User: The target is sn-1-specific diacylglycerol lipase ABHD11 from Trichonephila inaurata madagascariensis, possibly just one domain: MIILWIANISFSQLFFAPMKLAYKVFEPVNGSNTRLSPLIFLHGIALSKEYWGNIPQIIANNTGRKAYVPDTRNHGESFWSEEFNDQLLMEDLFCFMDDIKAPKAVLIGHSMGGFIACKATLTAVRNS

The starting nanobody, numbered sequentially along its chain, is: EVQLVESGGGLVQAGGSLRLSCAASGRTSSIYKMGWFRQAPGKERTFVARIRWSDGSTYYADSVKGRFTISRDNAKNTVYLQMNSLKPEDTAIYYCAALTIISGYGLQTYWGQGTQVTVSS

Predicted structure:
Amino acid sequence: MIILWIANISFSQLFFAPMKLAYKVFEPVNGSNTRLSPLIFLHGIALSKEYWGNIPQIIANNTGRKAYVPDTRNHGESFWSEEFNDQLLMEDLFCFMDDIKAPKAVLIGHSMGGFIACKATLTAVRNS
Amino acid sequence: EVQLVESGGGLVQAGGSLRLSCAASGRTSSIYKMGWFRQAPGKERTFVARIRWSDGSTYYADSVKGRFTISRDNAKNTVYLQMNSLKPEDTAIYYCAALTIISGYGLQTYWGQGTQVTVSS
């Protein structure tokens, strides 16, 4: 499991019709601290947002951060695309962050999700 | 290495019904989910419905909810699309798709040849 933080990223609208990821939101029981960036949990290959069970709720409660748990493309309830590679998975994440209005996020990745998080972090640092 | 063969397309009056079938062969043990897409003339291919192989859970595009039903026969590696209350807007080539887990490469989508559905008013 790879846990990474992403610096502030501004991401433009896609040039083709953007496809939205399905996701679940976990609110801290004592309310979200809106000054803190959200958590984003990224599942591994052939899994889905349900992989995480109650973990996003527990971490949201302990950090005061809102937790978002998306299904990556081709998984769970998200769109089905013929194209599947690490570059596109990273671009989907950046579009997702823009959709939820989160210029920064704490990424928590499992397996494939960890590689997405790592690639996104390195890309954000290189372009900053 | 999954081959998909669709059948059941044709011409039908608005309000009518059709049932599409898609039989999978080859390395079918790797199938994660199967589903249907459609492509109207001059339009992009769009999602219609899918069924996940492990638990049979279904998901539908909003435009077909309540009218179309996806189902499967695991023993035959076949999925079906029951299309009811057909509208002229449903006219398209319907493609069967299978999403497979491939070793060392992640996920791969395989496509059928497509079957024409024409709904006349």

What is the site like?

Model: It is mostly target loops, comprising I45 to L47, N74 to E77, W80 to E82, F84 and S111, plus helical M112 and F115. All structures and outcomes here are unverified computational predictions. The starting binder, our first incumbent, has no reliable pose, so its contacts are unknown.

User: Characterise the predicted effect of A97→L, in the binder's CDR3.

Model: Unfavourable: modelled binding suffers. The side chain is larger, but the pose remains too uncertain to show why that matters.

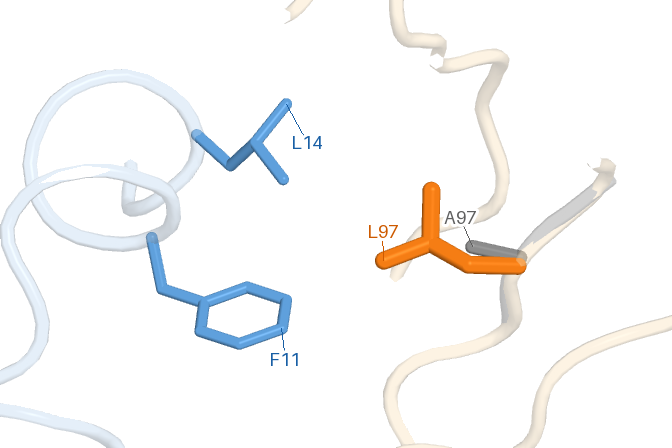
A97→L near target F11 and L14, with the old binder overlaid on the new pose (old side chain gray, new orange, target residues blue). Only one of the repeated predictions is pictured each time, with dashes for its possible hydrogen bonds; the text goes by what most predictions agree on, which may be fewer bonds.

User: What is your verdict on K33→W in CDR1: help, hindrance or neither?

Model: A predicted hindrance. An aromatic ring replaces a flexible, positive side chain, and no dependable pose emerges.

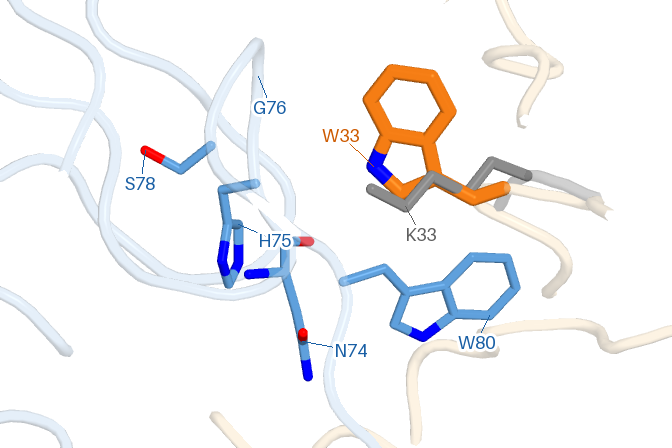
K33→W with target N74, H75, G76, S78 and W80.

User: Does Y32→L, next door, leave affinity intact?

Model: No, predicted affinity drops. Leucine lacks tyrosine's ring and hydroxyl, though there are no trustworthy contacts to say whether either counts.

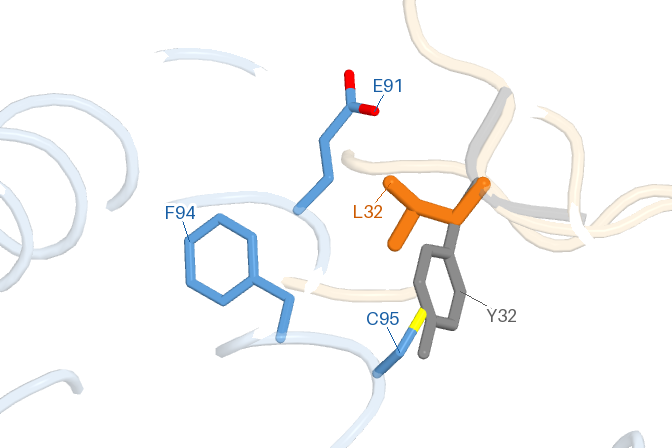
Y32→L near target E91, F94 and C95, with the old binder overlaid on the new pose.

User: Is Y59→K + A98→G, in CDR2 and CDR3, harmful or helpful?

Model: Harmful, by prediction. One change adds charge and the other backbone flexibility. The binder still fails to settle, and neither can be singled out.

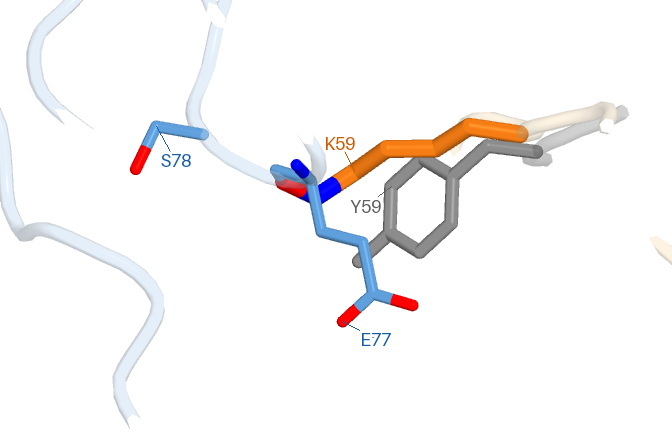
Y59→K with target E77 and S78.

User: True or false: K33→S + L99→F, in CDR1 and CDR3, would outperform the incumbent.

Model: False, it is expected to underperform. Shrinking one side chain while enlarging the other leaves the docking unresolved.

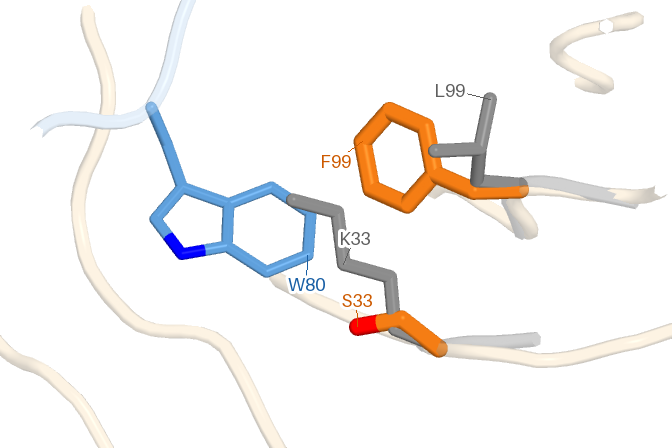
K33→S + L99→F near target W80, with the old binder overlaid on the new pose.

User: How would you characterise R52→H + I101→Y, in CDR2 and CDR3?

Model: Unfavourable: computed binding weakens. Both changes introduce rings, but neither ring finds a credible partner on the target.

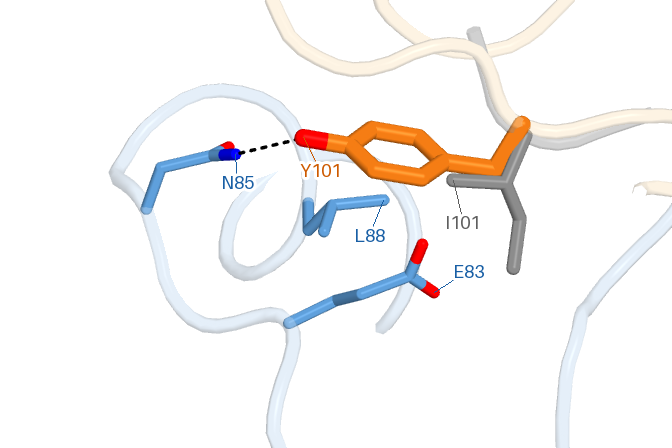
I101→Y near target E83, N85 and L88, with the old binder overlaid on the new pose.

User: And your verdict on T109→F, in CDR3?

Model: A hindrance in the model. A small polar residue becomes large and hydrophobic, with no reliable geometry to explain the loss.

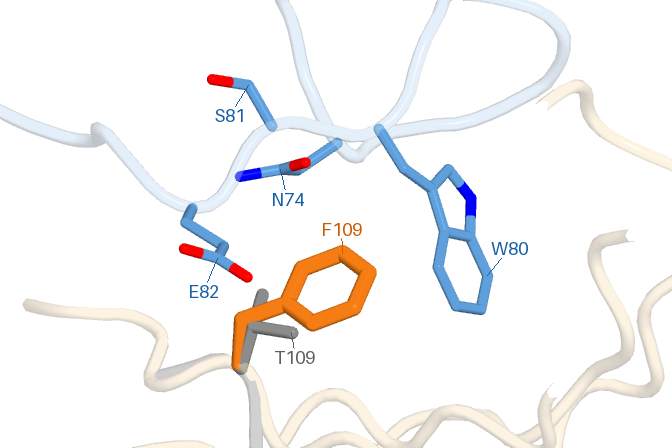
T109→F with target N74, W80, S81 and E82.

User: Does affinity survive K33→L + L107→P, in CDR1 and CDR3?

Model: No, it is predicted to fall. The pair removes a charge and constrains the CDR3 backbone, and the binder's placement stays uncertain.

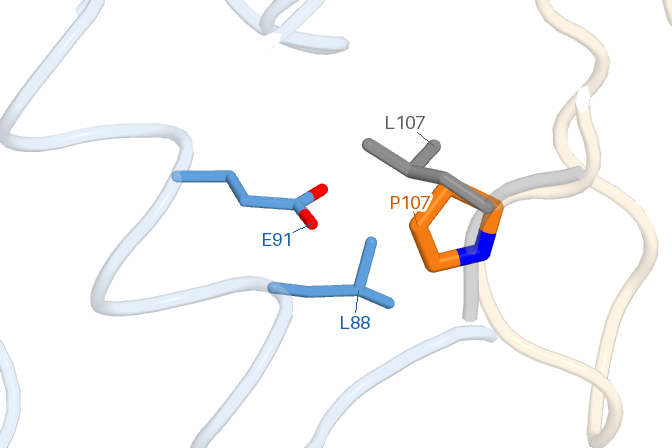
L107→P near target L88 and E91, with the old binder overlaid on the new pose.

User: Is Y32→Q + K33→L, both in CDR1, harmful or helpful?

Model: Harmful, according to the model, again without a firm pose. Every design replacing binder Y32 or K33 has fared worse, which tentatively suggests keeping both.

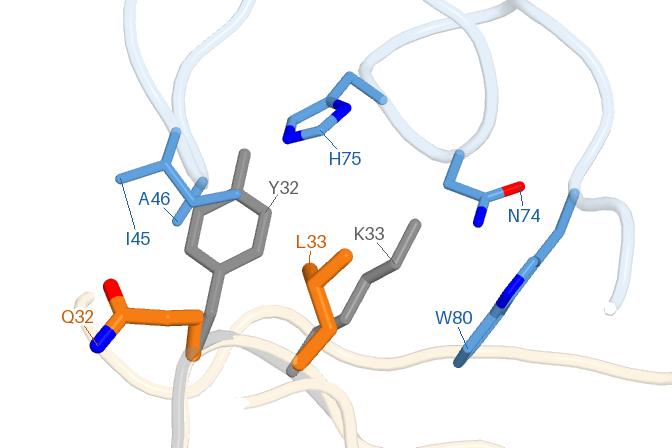
Y32→Q + K33→L near target I45, A46, N74, H75 and W80, with the old binder overlaid on the new pose.

User: True or false: G35→P + R50→L, in CDR1 and CDR2, would beat the incumbent.

Model: False, it is predicted to trail. Proline restricts the backbone and leucine removes a charge, but no convincing pose reveals the cause.

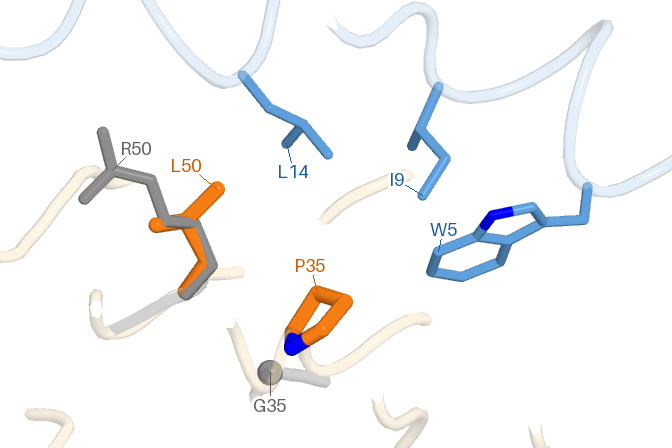
G35→P + R50→L near target W5, I9 and L14, with the old binder overlaid on the new pose.

User: Characterise the effect of G106→K, in CDR3.

Model: Favourable: predicted binding improves, and this becomes the incumbent. The binder now has a defined pose, with K106 grazing target I45 and F84. Such light contact hardly explains the gain; replacing a flexible glycine may instead steady the loop.

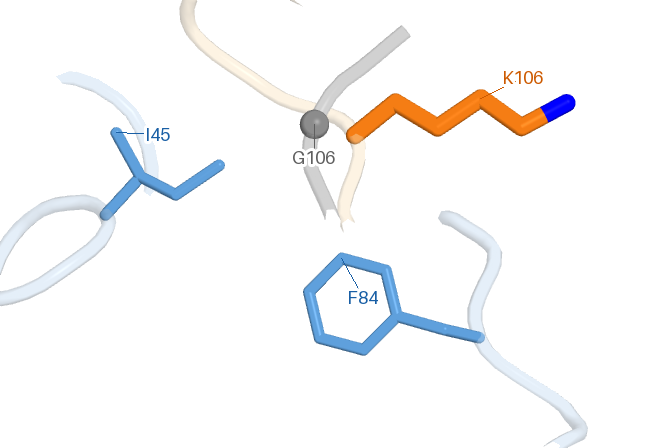
G106→K with target I45 and F84.

User: In the incumbent, CDR3's L99 rests against target N74 and W80. Is L99→F alone a help, a hindrance or neither?

Model: A large predicted hindrance, and the pose is lost. The rigid ring may not fit where leucine does, consistent with the earlier paired design carrying this change.

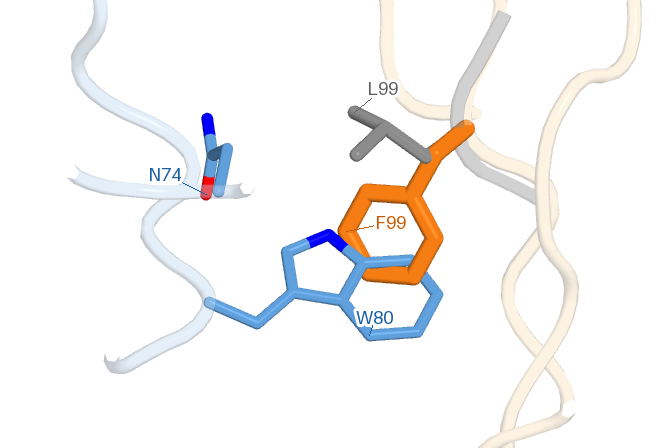
L99→F near target N74 and W80, with the variant overlaid on the earlier design's pose.

User: CDR2's R50 hydrogen-bonds to the backbone of target G76 and lies against W80. Does R50→L leave affinity intact?

Model: No, predicted affinity drops sharply, and the docking becomes unreliable. Leucine's side chain cannot donate that hydrogen bond and has less reach, so the binder probably loses an anchor.

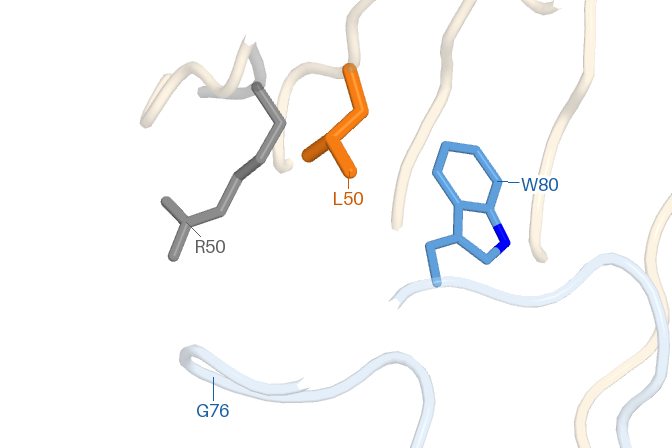
R50→L with target G76 and W80.

User: CDR3's G104 only brushes target I45. Is G104→E harmful or helpful?

Model: Very helpful in the model, giving a new incumbent that retains K106. E104 makes only glancing contact with target M1, I45 and M112, but neighbouring binder Y105 now packs against M112. No salt bridge to the target appears, so the benefit may come from a loop shape that presents the tyrosine better.

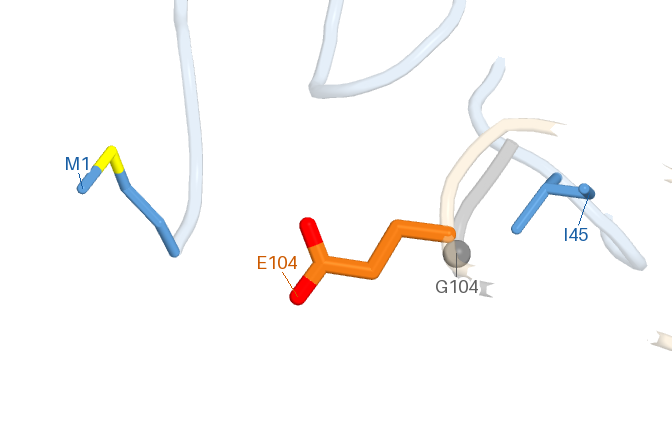
G104→E with target M1 and I45.

User: In CDR3, A97 sits against target W80, while T109 hydrogen-bonds to W80 and contacts both it and E82. True or false: A97→P + T109→D would outperform the incumbent.

Model: False, it is predicted to do far worse, with no stable pose. Proline could distort the base of CDR3, and aspartate could repel target E82. Either or both may be responsible.

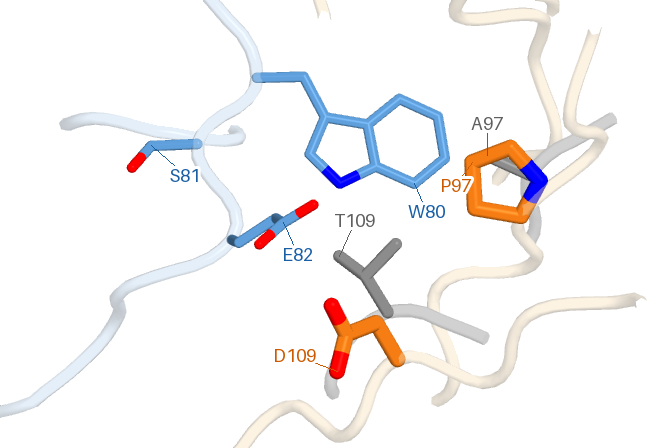
A97→P + T109→D with target W80, S81 and E82.

User: CDR2's R52 just skims target G76, and T109 has those same contacts. Characterise R52→I + T109→L.

Model: Favourable: computed binding improves, and both changes are kept. I52 has no consistent target contact. L109 gives up the hydrogen bond but packs against target W80, S81 and E82. Binder Y32 gains a hydrogen bond to the backbone of target G76, and binder L107 gains contact with N74. Leucine may fit this surface snugly, though neither change is tested alone.

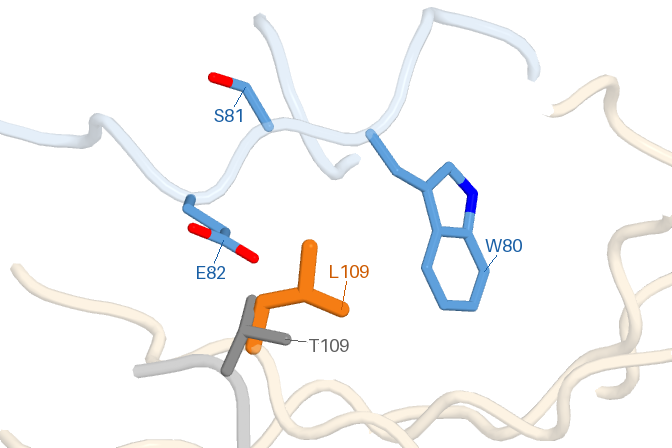
T109→L with target W80, S81 and E82.

User: Which design is best overall?

Model: The one carrying R52→I + G104→E + G106→K + T109→L. It has a confidently modelled interface and is predicted to bind far better than the start: EVQLVESGGGLVQAGGSLRLSCAASGRTSSIYKMGWFRQAPGKERTFVARIIWSDGSTYYADSVKGRFTISRDNAKNTVYLQMNSLKPEDTAIYYCAALTIISEYKLQLYWGQGTQVTVSS

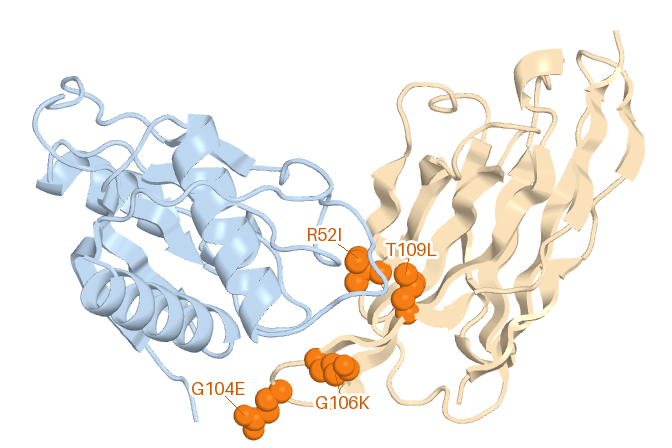
The whole final complex, with the target pale blue, the binder pale orange and side chains that differ from the start as orange spheres.

User: What does this target want from a binder?

Model: The predictions favor surrounding target W80 with binder K33, R50, A97, L99, L109 and framework F37. They also favor hydrogen-bond donors facing the target's loop backbone: binder K33 bonds to N74, and Y32 and R50 bond to G76. Framework W111 adds a hydrogen bond to target E82.

Hydrophobic and aromatic side chains extend the interface. Binder L107 covers target I45, N74, H75 and F84; Y32 and I101 meet A46; Y59 lies against E77; and Y105 reaches helical M112 and F115. At binder 104 and 106, the model prefers glutamate and lysine respectively to glycine, perhaps for loop shape.

The clearest things to avoid are phenylalanine at binder 99, leucine at 50, and proline at 97 combined with aspartate at 109. More tentatively, since those designs lack reliable poses, the predictions favor keeping Y32 and K33, a small residue at 97, and no bulky ring at 109.